Target, bacterial ATP synthase epsilon chain: MAQSQQLTLSVVTPESSIVTDVAVESIILPGEEGQLTILPGHINFITPLRPGTFAYKVGGEFQIAFLSGGFAQVFNGNVSVLAETLDMAQDLDLAATELSVAEYKRELEALKVGTAEYSALVEKRDFALAKIRTAQKKIH

Starting nanobody (VHH): EVQLVESGGGQVETGGSLRLSCQASGSTSKIVAMAWFRQRPGKEREFVATIFIRYNFITYGSSVKGRFTISRDNAKSTVYLQMNSLKPEDTAVYYCYAYQRRGDSWGQGTQVTVSS

The site is mostly β-strand, with the target's hydrophobic Val12, Ile46, Phe71, Phe75 and Leu82 alongside polar Gln73 and Ser80. Target loops add Pro14, Glu32 and Glu84. The nanobody meets this surface with CDR2, CDR3, Val32 of CDR1, and framework Phe37 and Phe47. Numbering runs sequentially along each chain and follows no antibody scheme.

All structures and binding effects here are computed, not measured. Each mutant is built from and compared with the reference, the best design so far.

## Mutant 1: Y55W

Y55W, in CDR2, gives a large predicted gain and becomes the reference. Tyr55 lies against target Thr13, Pro14, Leu82 and Ala83, hydrogen-bonding to Glu84 and the Leu82 backbone. Tryptophan keeps that packing, extends to target Val12 and Phe71, and bonds to the Ala83 backbone instead. The indole's wider hydrophobic coverage probably outweighs the loss of the old bonds and of binder Phe37's contact with target Phe75.

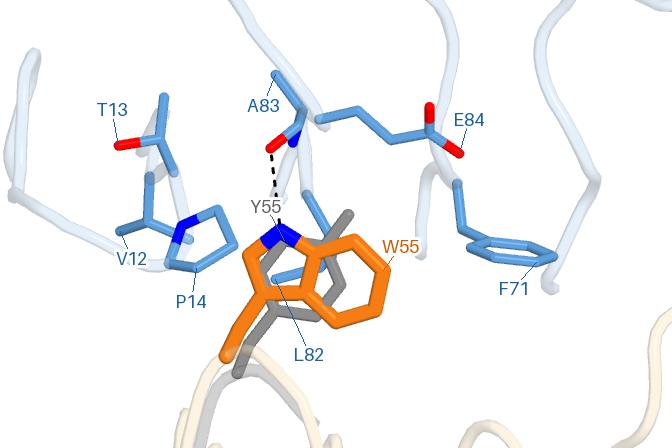
Y55W, with the old side chain gray, the new one orange, and target residues including Val12, Pro14, Phe71 and Ala83 blue. Here and below, any dashes link polar atoms that lie close in one sampled model; the description keeps to bonds found in a majority of the models.

## Mutant 2: Y99H

With Y99H in CDR3, the modelled interaction gets weaker. Tyr99 spans target Ile46 and Phe71, whereas histidine reaches only Phe71. A smaller, more polar ring seems less suited to this hydrophobic patch.

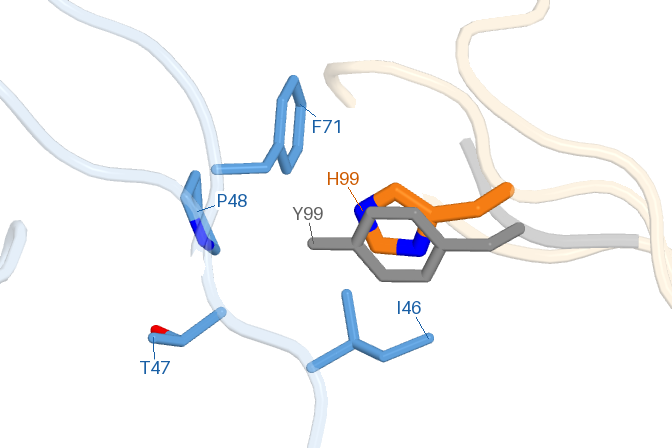
Y99H beside target Ile46 and Phe71.

## Mutant 3: V32I+F52N+Y99E

V32I+F52N+Y99E brings a large predicted loss, and the binder cannot be placed reliably. In the reference, these positions together cover target Ile46, Phe71, Gln73 and Leu82. Exchanging two aromatics for polar side chains plausibly undermines that packing, though no swap can be blamed individually.

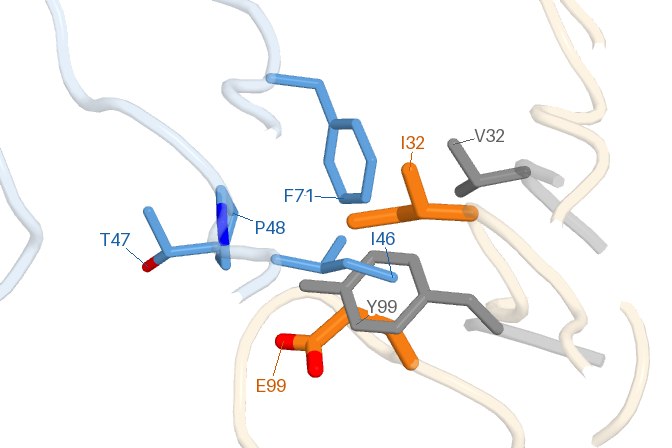
Y99E and V32I near target Ile46, Pro48 and Phe71.

## Mutant 4: Y97H+Y99V+R101I

The CDR3 combination Y97H+Y99V+R101I is expected to reduce affinity. His97 loses a faint contact with target Ile46, and Val99 leaves Ile46 and only grazes Phe71. Ile101 cannot keep the salt bridge that arginine makes to target Glu32. Thinner packing and the missing charge may both contribute.

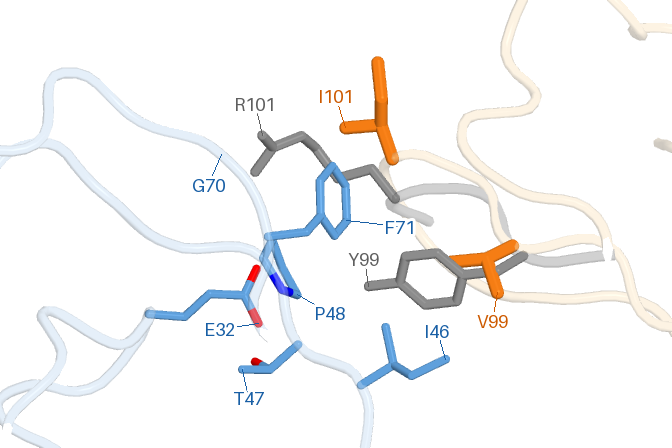
R101I and Y99V with target Glu32, Ile46 and Phe71.

## Mutant 5: T50H+F52H+Y99R

T50H+F52H+Y99R makes the modelled interaction much weaker, leaving no trustworthy binding geometry. The swaps remove Thr50, which hydrogen-bonds to target Gln73, and replace both aromatics resting on target Ile46. Polar or charged groups probably fit poorly on that nonpolar surface.

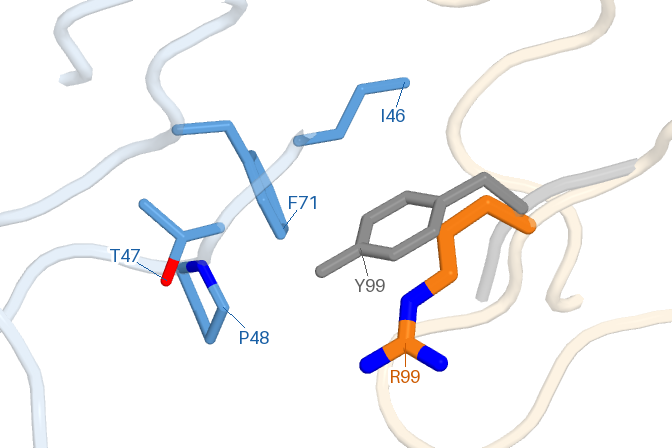
Y99R overlaid on the reference pose, near target Ile46 and Phe71.

## Mutant 6: W55F

A large predicted loss follows W55F. Phenylalanine still meets target Thr13, Pro14, Leu82 and Ala83, but misses Val12 and Phe71 and has no donor for the Ala83 backbone. Aromatic character alone appears insufficient here, which points to the indole's reach, its NH, or both.

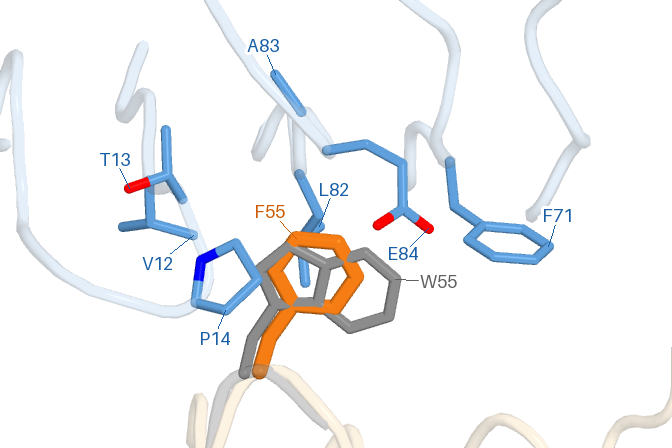
W55F among target Val12, Pro14, Phe71 and Ala83.

## Mutant 7: F52D

F52D, in CDR2, is expected to reduce affinity sharply. Phe52 sits against target Ile46, Gln73 and Leu82, while the mutant yields no dependable pose. Burying a carboxylate between aliphatic side chains would likely carry a heavy desolvation cost.

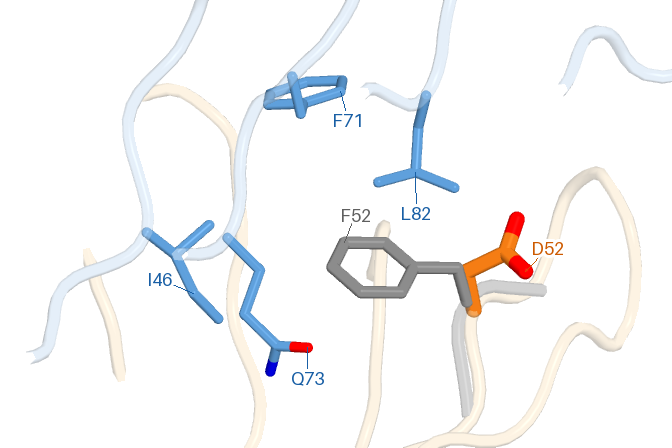
F52D superimposed on the reference pose, with target Ile46, Gln73 and Leu82.

## Mutant 8: V32E+W55I+F57V

The modelled interaction gets far weaker with V32E+W55I+F57V, and the binder's placement is uncertain. A charge replaces the valine beside target Phe71, and smaller branched side chains replace the rings covering target Val12 and Leu82. Either change could be costly, and their effects are not separated.

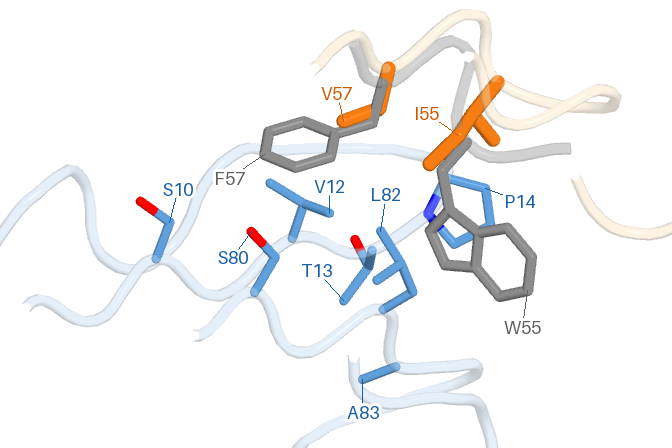
W55I and F57V laid over the reference pose, near target Val12, Pro14 and Leu82.

## Mutant 9: R101K

R101K leaves predicted affinity essentially unchanged, and the reference keeps arginine. Lysine preserves the salt bridge to target Glu32, while its packing shifts from target Phe71 to Pro48. Either long, positive side chain seems to serve.

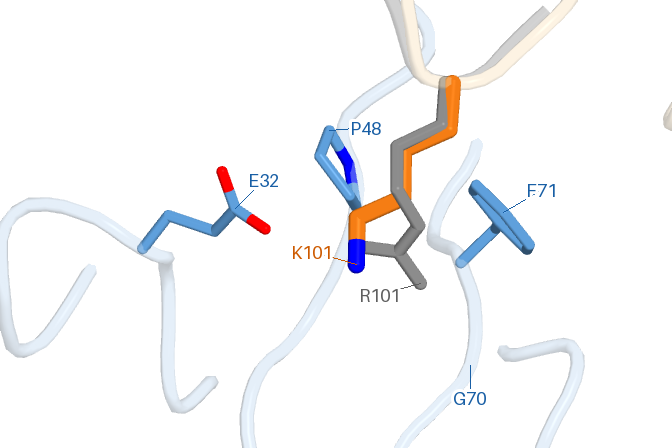
R101K with target Glu32, Pro48 and Phe71.

## Mutant 10: Y99E

Y99E by itself is a predicted loss. Like histidine, glutamate retains target Phe71 but gives up Ile46, again suggesting that spanning both matters. The loss is smaller than in mutant 3, so the accompanying swaps there probably add to the damage.

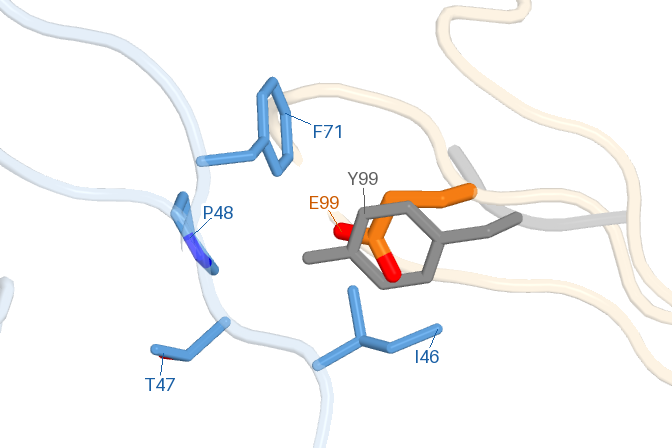
Y99E next to target Ile46 and Phe71.

## Mutant 11: F52A

F52A weakens the modelled interaction. Alanine touches target Phe71 and Leu82 but no longer Ile46 or Gln73. Elsewhere, binder Thr50 gains packing against target Phe75, and binder Tyr97 against target Ile46. Binder Arg101 trades target Glu32 and Phe71 for a hydrogen bond to the Gly70 backbone. Alanine costs less than aspartate, perhaps because it removes the ring without introducing a charge.

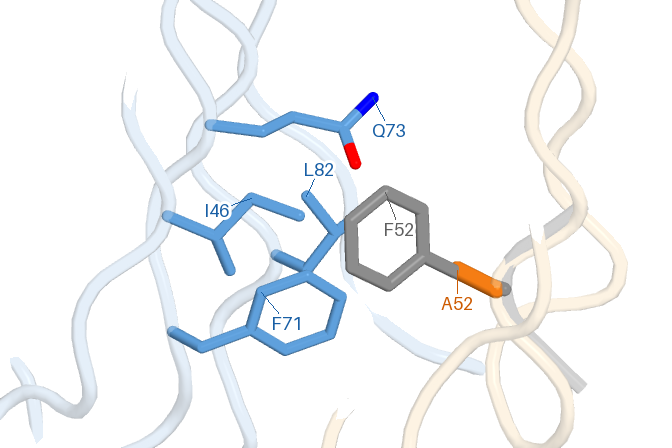
F52A amid target Ile46, Phe71, Gln73 and Leu82.

## Mutant 12: R54H

For R54H, in CDR2, the predicted loss is large. Arg54 only brushes target Pro14 and Glu84 in this reference, and histidine keeps just the light Pro14 contact. These contacts do not explain so large an effect, although losing positive charge near Glu84 may play a part.

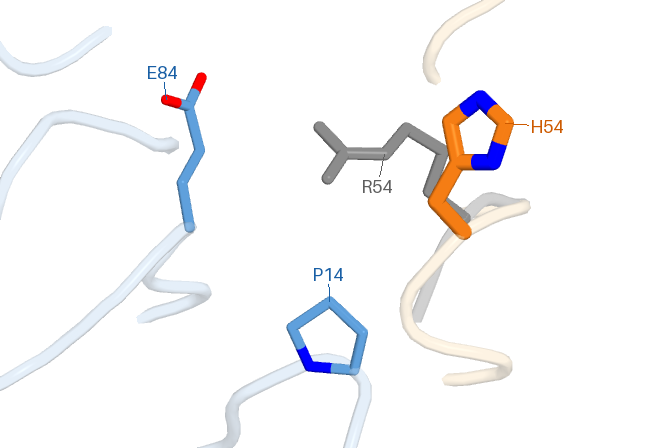
R54H beside target Pro14 and Glu84.

## Mutant 13: V32F+T50W+Y99F

V32F+T50W+Y99F is expected to reduce affinity greatly. Phe32 and Phe99 both contact target Phe71, but Phe99 loses Ile46. Trp50 reaches that isoleucine at the expense of threonine's hydrogen bond to target Gln73. Binder Phe52 shifts from target Gln73 to Phe71, while binder Phe57 and Arg101 lose target Val12 and Phe71, respectively. The added bulk may be displacing its neighbours.

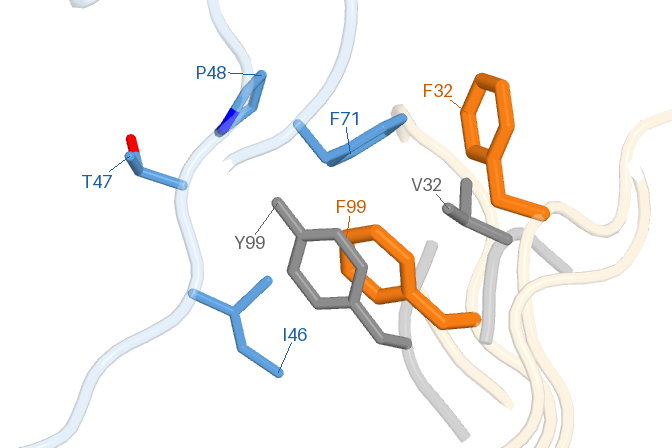
Y99F and V32F around target Ile46 and Phe71.

## Mutant 14: F52W

With F52W the modelled interaction gets stronger, and Trp52 joins Trp55 in the reference. The indole keeps target Ile46, Gln73 and Leu82, adds Phe71, and hydrogen-bonds to Gln73. Binder Phe37 also regains target Phe75. A broad ring carrying a donor appears to suit a hydrophobic patch bordered by an amide.

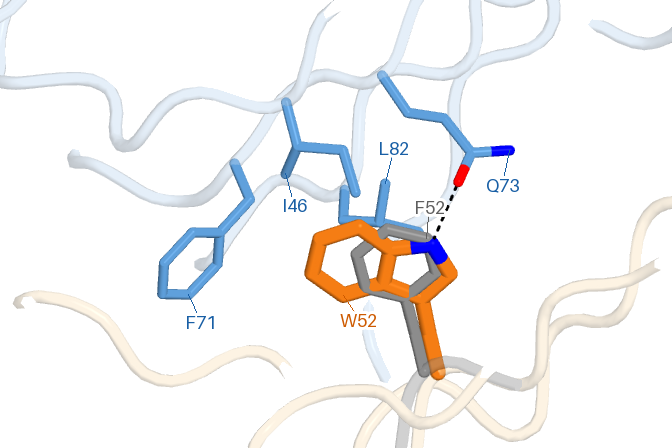
F52W among target Ile46, Phe71, Gln73 and Leu82.

## Mutant 15: T50V+T59L+Y99W

T50V+T59L+Y99W produces a large predicted loss, with no convincing arrangement of the complex. Both threonine hydroxyls near target Gln73 disappear, including the one through which Thr59 hydrogen-bonds to it. Tryptophan may also be too bulky over target Ile46 and Phe71, but the causes cannot be told apart.

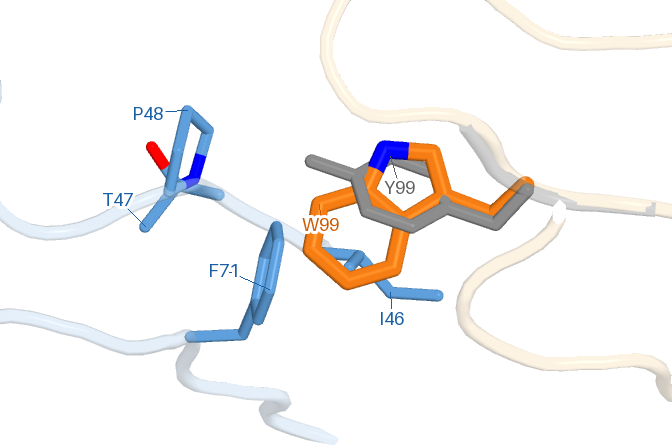
Y99W overlaid on the reference pose, by target Ile46, Pro48 and Phe71.

## Mutant 16: F57S

The CDR2 swap F57S is expected to reduce affinity. Phe57 covers target Val12, Ser80 and Leu82. With serine the binder adopts a different pose, in which Ser57 touches target Pro14 and hydrogen-bonds to its backbone. That bond apparently does not make up for the ring's packing across the strands.

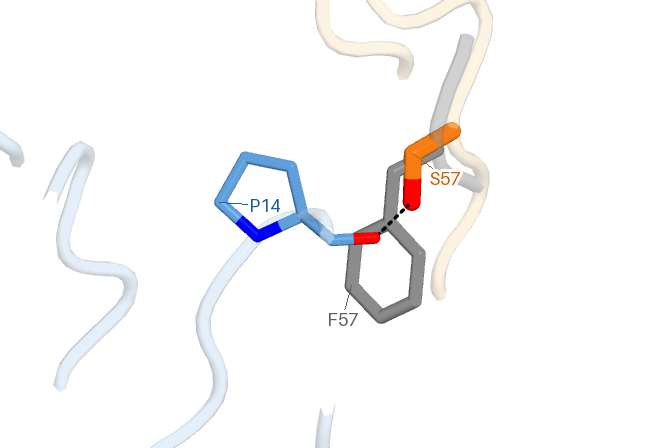
F57S near target Pro14, with the reference binder laid onto the mutant's pose.

## Mutant 17: I53P+R54K+F57Y

I53P+R54K+F57Y gives a predicted gain, and all three CDR2 swaps are carried forward. Tyr57 keeps the packing against target Val12, Ser80 and Leu82 and adds a hydrogen bond to Ser80. Lys54 maintains the salt bridge that Arg54 makes to target Glu84 in this reference, and also rests against Pro14. Position 53 has no persistent target contact before or after, though proline could stiffen the loop. The gain cannot be assigned to any one swap.

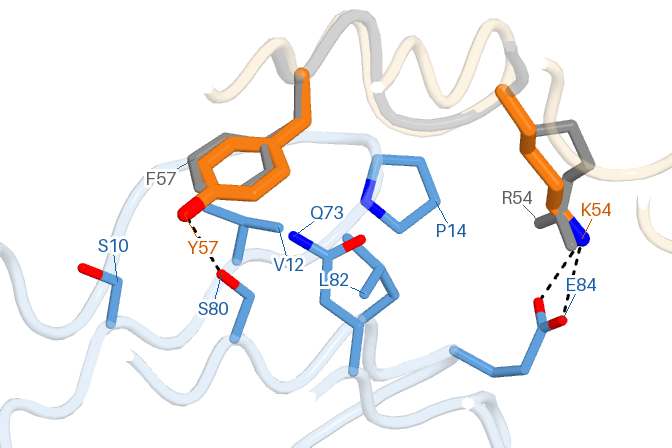
F57Y and R54K with target Val12, Pro14, Ser80 and Glu84.

## Final design

The best design is F52W+I53P+R54K+Y55W+F57Y. Its interface is confidently modelled, and its predicted interaction is far stronger than that of the starting nanobody.

Final sequence: EVQLVESGGGQVETGGSLRLSCQASGSTSKIVAMAWFRQRPGKEREFVATIWPKWNYITYGSSVKGRFTISRDNAKSTVYLQMNSLKPEDTAVYYCYAYQRRGDSWGQGTQVTVSS

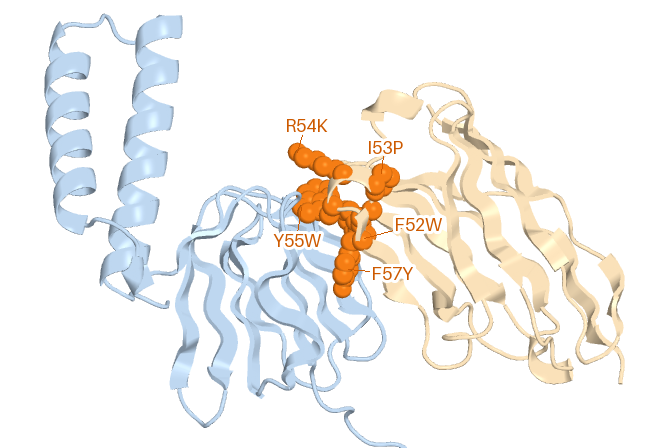
The whole final complex, with the target pale blue, the binder pale orange, and side chains that differ from the start as orange spheres.

## What the target wants

The predictions favor large CDR2 aromatics that combine packing with a hydrogen bond. Binder Trp55 spans target Val12, Pro14, Phe71 and Leu82 and bonds to the Ala83 backbone. Binder Trp52 covers target Ile46, Phe71 and Leu82 and bonds to Gln73. Position 57 does best with a ring over target Val12 and Leu82, where tyrosine can also bond to Ser80. In CDR3, Tyr99 bridges target Ile46 and Phe71, and every mutant replacing it fares worse.

Around this core, the predictions favor arginine or lysine at binder positions 54 and 101, facing target Glu84 and Glu32. They also support keeping binder Thr50 and Thr59 beside target Gln73, though that evidence comes only from combined swaps. They disfavor shrinking the core aromatics, placing acids at 52 or 99, histidine at 54, and adding bulk at 32 and 50 together.